# A nanobody interface on receptor-type tyrosine-protein phosphatase beta

The target is a fibronectin type-III domain of human receptor-type tyrosine-protein phosphatase beta. The site comprises a largely hydrophobic strand, its neighboring strand and an acidic loop.

Target sequence: KVANLEANNNGRMRSLVVSWSPPAGDWEQYRILLFNDSVVLLNITVGKEETQYVMDDTGLVPGRQYEVEVIVESGNLKNSERCQGRTVPLAVL

Starting nanobody: DVQLQESGGGLVQAGGSLRLSCAASGSLSDFNIVGWWRQAPGKEREFVARIDQNGQELLADSVKGRFTISIDSAENTLALQMNRLKPEDTAVYYCFAERRSKYWGQGTQVTVSS

This is the structural model for those sequences.
């Protein structure tokens, strides 16, 4: 499982930067899931050398809360962590 | 190096339809995300639709129910079917693909007259 999983908006209305620390041991890849209200919006895999994934071209909505899950995959073995992130709302309230 | 080439743009009357295609020099299945963005004159680039490597689709609220995104694996093309077009859909439409790097096409003009 990964450590220090965060999803930060960095002041952006349509972006989240997902970051983490690598797990102990051996693994093959990460799978990243994005949820809004329990609906899966994104399901991708990234390489084991990655420690972040920038969601700035994935269609995020300003001011919306998302849940991110990062799954460490090694064959049939999987361990995951989840966090929440919220994009910055529109300036015109 | 990945090259993306859009086609299918043009002039159409409001209420009409167009189908955009995007051909890629590499396999589309190798990308995390493929999709479409658009930019109207004097405006920022706007998200339209995308599909990820596991088939999860997302369309912008402004086009839901009117636009459909799809991948033709046999032809290795990304398509955007645009129905019930409105003048506000007028823009240059860009094909987009991402893996480690982000790749953009040159754009194709779509003009919707009232």
């Amino acid at each position: 499982k990964v450590a220090n999983l965060e999803a930060n908006n960095n002041g952006r209305m349509r972006s989240l930067v997902v970051s983490w620390s690598p797990p102990a041991g051996d693994w093959e890849q990460y799978r990243i899931l994005l949820f809004n209200d329990s609906v899966v919006l994104l399901n991708i895999t990234v390489g084991k050398e990655e420690t972040q994934y920038v969601m700035d071209d994935t269609g995020l909505v300003p001011g919306r809360q998302y849940e991110v899950e990062v799954i460490v995959e090694s064959g049939n073995l999987k361990n995951s962590e989840r966090c929440q992130g919220r994009t910055v709302p529109l300036a015109v309230l | 190096d990945v090259q993306l080439q859009e086609s299918g743009g043009g002039l159409v009357q409001a209420g009409g339809s167009l189908r955009l295609s995007c051909a890629a020099s590499g396999s589309l299945s190798d990308f995390n995300i493929v999709g479409w963005w658009r930019q109207a004159p004097g405006k920022e680039r706007e998200f339209v639709a995308r599909i990820d490597q596991n088939g999860q689709e997302l369309l912008a609220d402004s086009v839901k129910g009117r636009f459909t995104i799809s991948i033709d694996s046999a032809e290795n093309t990304l398509a955007l079917q645009m129905n019930r077009l409105k003048p506000e859909d007028t823009a240059v439409y860009y094909c987009f693909a991402e893996r480690r790097s982000k790749y953009w096409g040159q754009g194709t003009q779509v003009t919707v007259s009232s």

All structures and outcomes here are computed, not measured. Numbering is sequential along each chain and follows no antibody scheme. Each design mutates the template, the best binder so far.

## CDR2 and CDR3 across the site

The first design combines D52Y and E98A. Binder Asp52 lies against target Leu42 to Ile44, hydrogen-bonding to the Asn43 backbone, while binder Glu98 bonds to target Tyr53. With both mutations in place, the binder is predicted to underperform the template badly. No reliable pose emerges; tyrosine may crowd the strand, but the mutations cannot be separated.

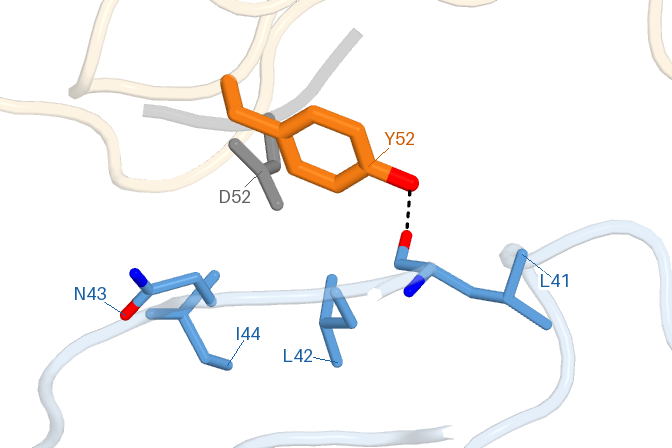
D52Y beside target Leu41 to Ile44, with the old side chain gray, the new one orange and target residues blue. Only one of the repeated predictions is pictured each time, with dashes for its possible hydrogen bonds; the text counts only contacts that most of the models share.

Q53D, E98Q and K102T alter binder Gln53, which bonds to target Thr45; Glu98, beside target Tyr53; and Lys102, which pairs with target Asp56 and Asp57. Binding is expected to decrease sharply. The placement is uncertain, though added negative charge and a lost lysine plausibly suit this acidic site poorly.

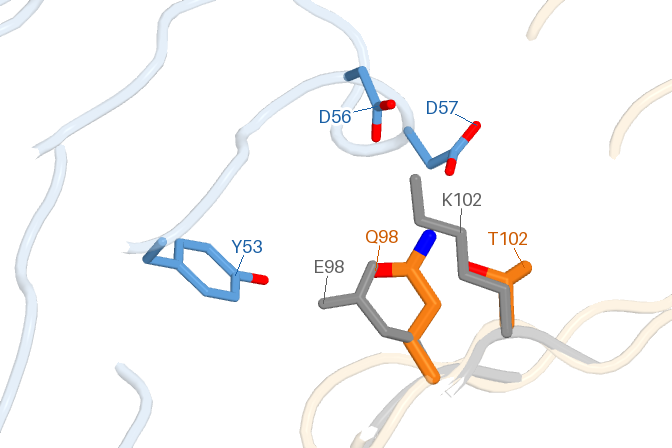
E98Q and K102T near target Tyr53, Asp56 and Asp57, with the variant laid onto the earlier design's pose.

Q56L replaces a glutamine resting on target Val40 to Leu42, and E98K replaces the glutamate near target Asp56 and Asp57. Together they strengthen predicted binding and enter the template. Binder Leu56 covers target Val40, Leu42 and Asn43, while Lys98 forms a salt bridge with target Asp56 and bonds to the Val54 backbone. Better hydrophobic matching and repulsion turned into attraction may both contribute.

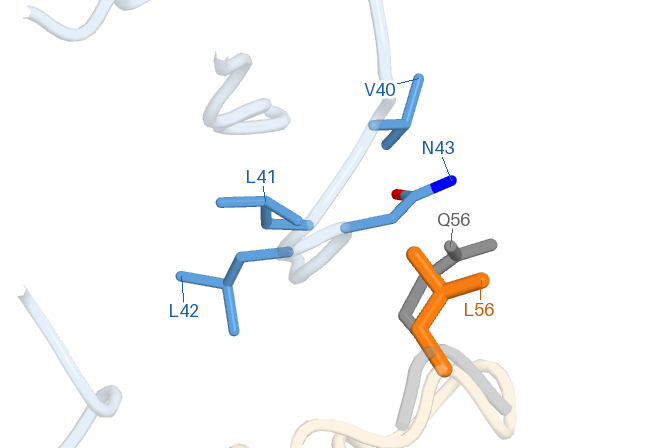
Q56L beside target Val40 to Asn43.

R50H changes the arginine bonded to the backbones of target Leu41 and Thr58, and K98W changes the newly installed lysine. Modelled binding is far down against the template. No dependable pose results. Histidine probably cannot span the arginine's partners, and tryptophan cannot form a salt bridge.

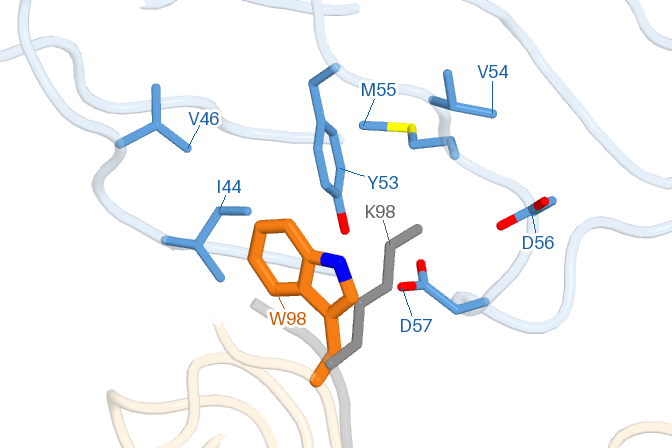
K98W among target Tyr53 to Asp57.

## CDR1 and the flanking contacts

N32L replaces an asparagine that touches target Ile44 and Tyr53 and bonds to the Thr45 backbone; L58I replaces a leucine on target Gly59. Should the binder carry both, its predicted affinity holds about steady, and the template stays. Binder Leu32 retains only target Ile44, Ile58 shifts to target Leu41, and Lys98 loses its salt bridge. New packing by binder Arg50 and Asp52 may compensate.

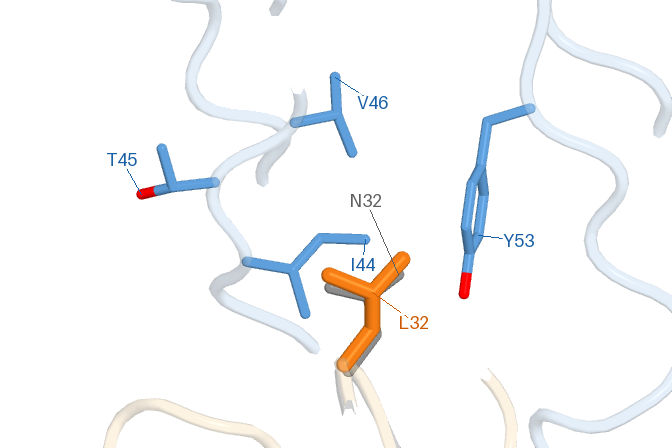
N32L near target Ile44, Thr45 and Tyr53.

D52E lengthens the aspartate bonded to the target's Asn43 backbone, and L58I again changes the contact with target Gly59. The prediction is much weaker binding, with no convincing pose. Because L58I was tolerated in the preceding design, suspicion falls on D52E: the same charge on a longer side chain may not fit.

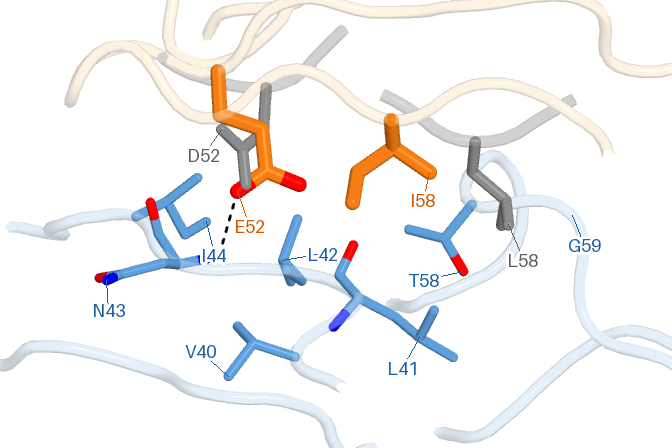
D52E and L58I near target Val40 to Ile44, Thr58 and Gly59.

N32H revisits the asparagine against target Ile44, Thr45 and Tyr53, while F96L changes a phenylalanine on target Asp57. With these in place, the binder is predicted to outperform the template, and both are retained. Binder His32 keeps the asparagine's contacts and adds a hydrogen bond to target Tyr53; Leu96 still meets target Asp57. Either substitution may improve the fit.

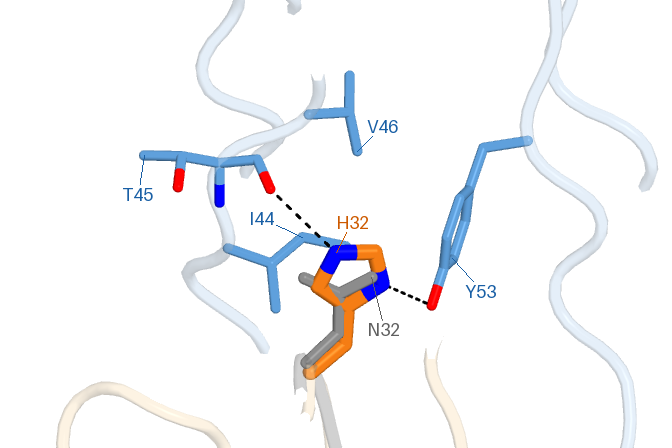
N32H near target Ile44, Thr45 and Tyr53.

## The strand edge and the acidic loop

D52T, L96F and K98P change binder Asp52 at target Leu42 and Asn43, Leu96 at target Asp57, and Lys98 at target Tyr53, Val54 and Asp56. Binding is expected to drop steeply, and the complex cannot be placed reliably. Phenylalanine was accommodated earlier, so the likelier causes are losing the aspartate or introducing proline, which removes a charge and constrains CDR3.

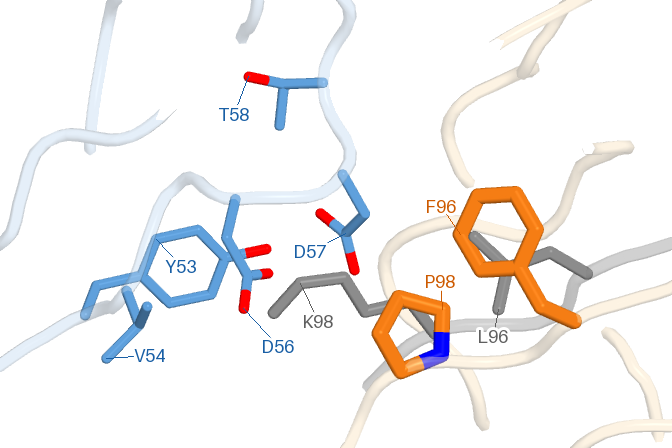
K98P and L96F near target Tyr53, Val54 and Asp56 to Thr58.

Q53S, L58Q and R100K affect binder Gln53 on target Ile44 and Thr45, Leu58 on target Gly59, and Arg100, paired with target Glu50. The combination weakens predicted binding. All three replacements merely graze the target, and binder His32 loses its backbone bond to target Thr45. Serine and lysine may lack the necessary reach.

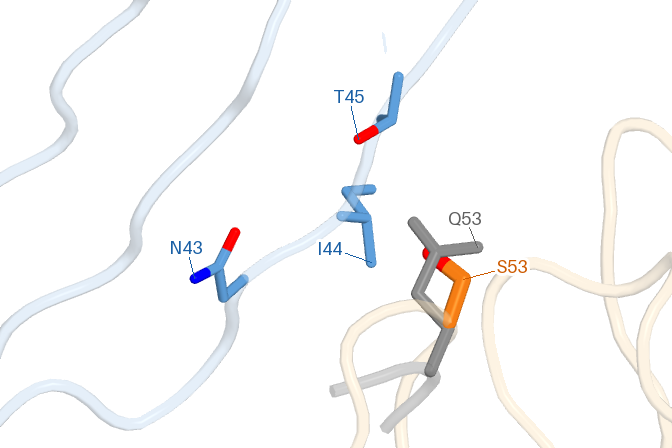
Q53S beside target Asn43 to Thr45.

L58Y and K98W put aromatics in place of the leucine on target Gly59 and the lysine paired with target Asp56. Computed binding is down. Binder Tyr58 meets target Leu41, and Trp98 lies on target Asp57 and Thr58 without the lysine's polar bonds, a plausible cost. This milder loss suggests that R50H contributed to the earlier steep decline with K98W.

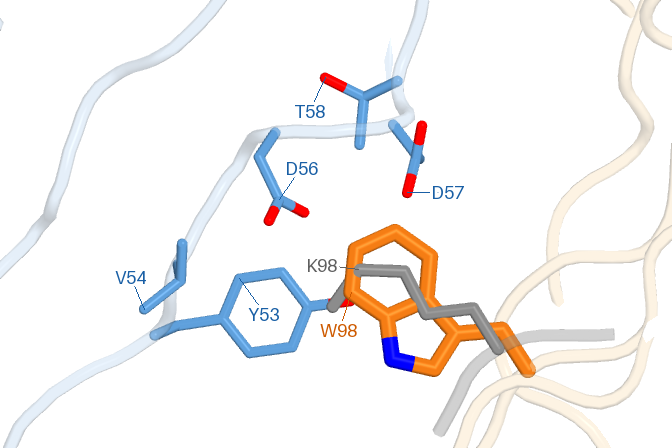
K98W near target Tyr53, Val54 and Asp56 to Thr58.

R50P and N54G remove the arginine bonded to target Leu41 and Thr58 and the asparagine bonded to target Asn43. Should the binder carry them, its affinity is predicted to fall greatly. No trustworthy pose remains. Neither replacement offers side-chain hydrogen bonds, and both could disturb the shape of CDR2.

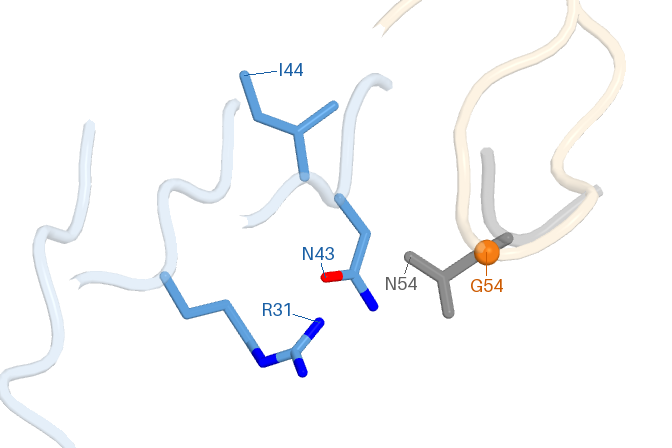
N54G near target Arg31, Asn43 and Ile44.

## CDR1 and the hydrophobic surface

H32Q replaces the histidine against target Ile44, Thr45 and Tyr53, and L56V shortens the leucine on target Val40 and Leu42. Binding is predicted to be roughly flat, so neither is adopted. Binder Gln32 keeps every contact except the hydrogen bond to target Tyr53, which therefore seems dispensable. Binder Val56 preserves hydrophobic packing through target Val40 and Leu41.

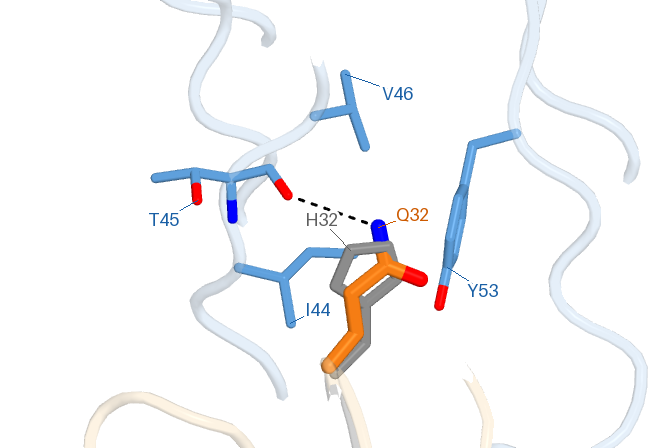
H32Q near target Ile44, Thr45 and Tyr53.

The next design pairs H32Q, at that same target surface, with L58T, replacing the leucine on target Gly59. It is predicted to underperform the template. Binder Gln32 now loses target Tyr53 entirely, and Thr58 bonds to the target's Leu41 backbone. Since H32Q was tolerated before, L58T is the likelier cause; a new hydrogen bond may not repay lost hydrophobic bulk.

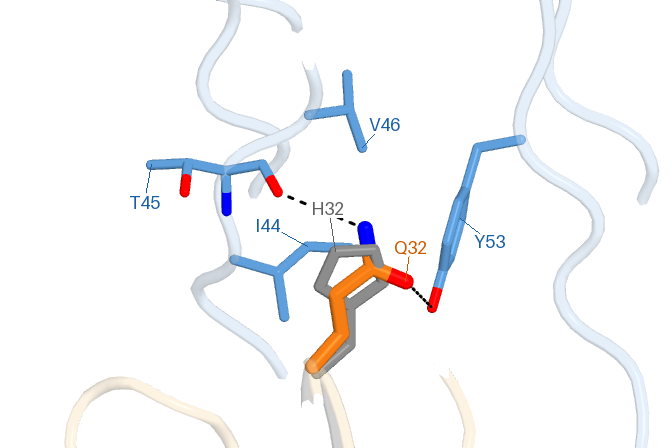
H32Q beside target Ile44 to Val46 and Tyr53.

H32M and K98Y replace two binder residues that hydrogen-bond to target Tyr53, the lysine also engaging target Val54 and Asp56. Binding is expected to decrease. Both replacements still touch target Tyr53, but their positions lose all hydrogen bonds and the salt bridge. Packing alone appears to be an inadequate substitute.

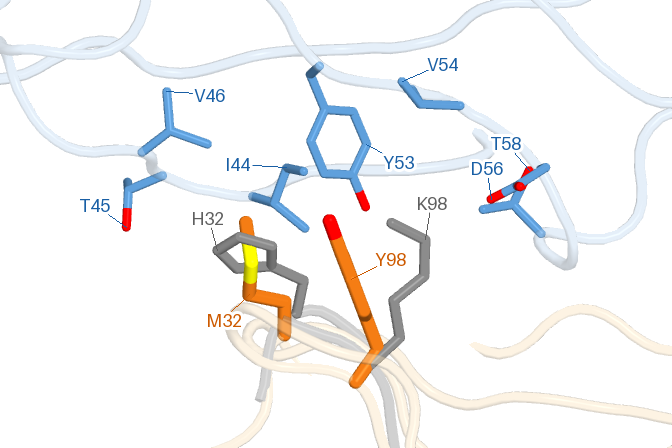
H32M and K98Y near target Ile44, Thr45, Tyr53, Val54 and Asp56.

## CDR2 and its neighbors

D52N, N54F and L56V change the binder's aspartate and asparagine bonded to target Asn43 and its leucine on target Val40 and Leu42. They greatly weaken predicted binding, leaving no credible pose. Valine was tolerated earlier, which points to disruption of the polar pair along the strand.

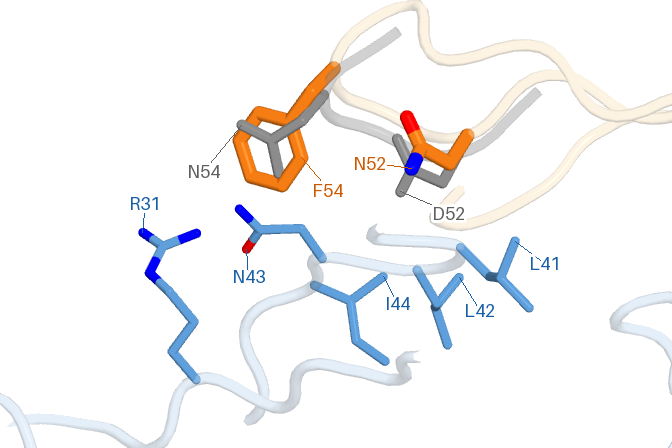
N54F and D52N near target Arg31 and Leu41 to Ile44.

R50I replaces the arginine linking the backbones of target Leu41 and Thr58, and K102R replaces the lysine paired with target Asp56 and Asp57. Modelled binding is far down. Binder Arg102 preserves the salt bridges, whereas Ile50 only rests on target Thr58. The missing backbone bonds are the likelier explanation, consistent with the histidine and proline variants.

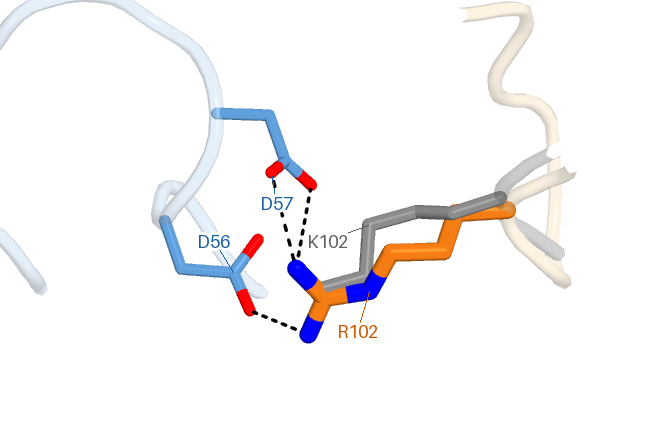
K102R beside target Asp56 and Asp57.

I33Y, D52T and L56M alter binder Ile33 on target Thr58, Asp52 on target Leu42 and Asn43, and Leu56 on target Val40 and Leu42. With all three, predicted affinity falls steeply. Binder Tyr33 gains bonds to the target's Asp56 and Asp57 backbones, and Met56 maintains packing. However, binder Thr52 scarcely reaches the strand, and Gln53 and Asn54 each lose a hydrogen bond, suggesting that Asp52 organizes CDR2.

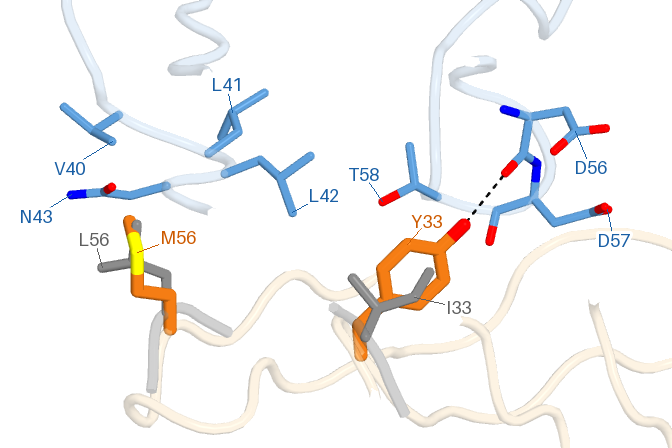
I33Y and L56M near target Val40 to Asn43 and Asp56 to Thr58.

D52N neutralizes the aspartate bonded to the target's Asn43 backbone, and R100I replaces the arginine paired with target Glu50. The forecast is much weaker binding. Binder Asn52 bonds to the target's Leu41 backbone instead, while Ile100 touches target Glu50 and Tyr53 without a salt bridge. Both the displaced bond and the lost charge pair may matter.

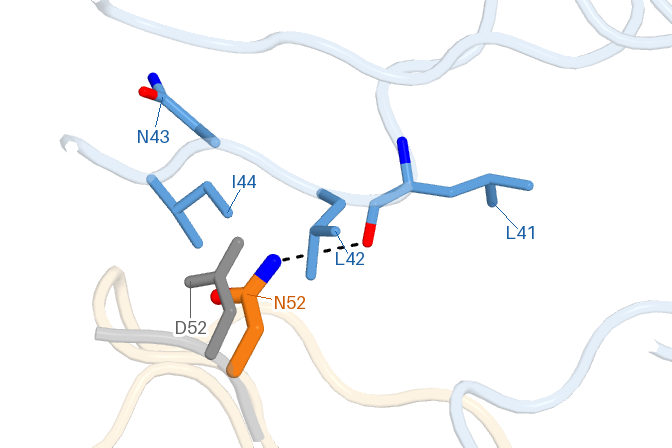
D52N beside target Leu41 to Ile44.

Q53N shortens the glutamine on target Ile44 and Thr45, E57I replaces a glutamate without a stable target contact, and K102T replaces the lysine at target Asp56 and Asp57. With these in place, the binder is predicted to outperform the template and succeeds it. Binder Asn53 keeps the backbone bond to target Thr45, Thr102 hydrogen-bonds to target Asp57, and Ile57 stays out of contact. Elsewhere, binder Glu44 pairs with target Arg14, while His32 loses its backbone bond. The contacts do not clearly explain the gain, though K102T alone now seems an unlikely cause of the second design's loss.

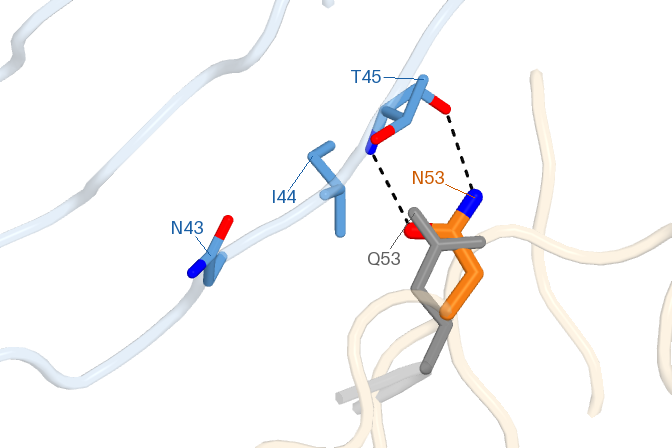
Q53N beside target Asn43 to Thr45.

## What the target favors

The best design carries N32H, Q53N, Q56L, E57I, F96L, E98K and K102T. It is predicted to bind far better than the starting nanobody, with moderate confidence in the modelled interface.

Final sequence: DVQLQESGGGLVQAGGSLRLSCAASGSLSDFHIVGWWRQAPGKEREFVARIDNNGLILLADSVKGRFTISIDSAENTLALQMNRLKPEDTAVYYCLAKRRSTYWGQGTQVTVSS

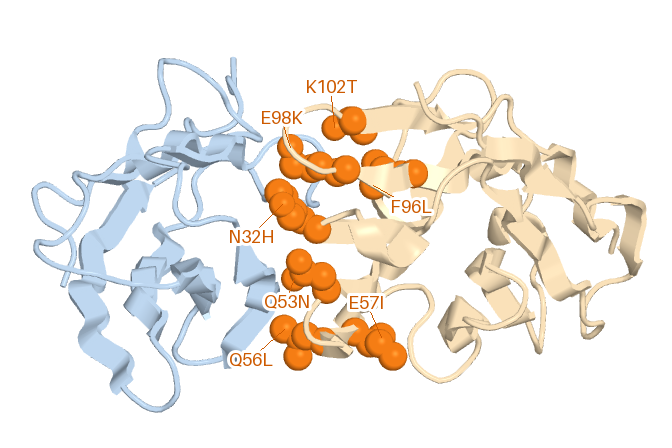
The final complex, with the target pale blue, the binder pale orange and side chains that differ from the start as orange spheres.

The predictions favor a binder that hydrogen-bonds to the target's Leu41 to Thr45 backbone through Arg50, Asp52, Asn54 and an amide at position 53. Every design replacing Arg50, Asp52 or Asn54 fares far worse, even with conservative changes at 52, although none of these mutations occurs alone. Aliphatic side chains suit binder position 56, over target Val40 and Leu42, and position 58. Binder position 32 accepts several side chains, with histidine or glutamine combining packing and hydrogen bonding.

Toward the target's acidic residues, the predictions favor binder Lys98 facing Asp56 and Arg100 facing Glu50, while a neutral hydrogen-bonding threonine suffices at 102. They disfavor aromatics or proline at binder position 98, polar or aromatic residues at 58, and trading the backbone hydrogen bonds of CDR2 for packing alone.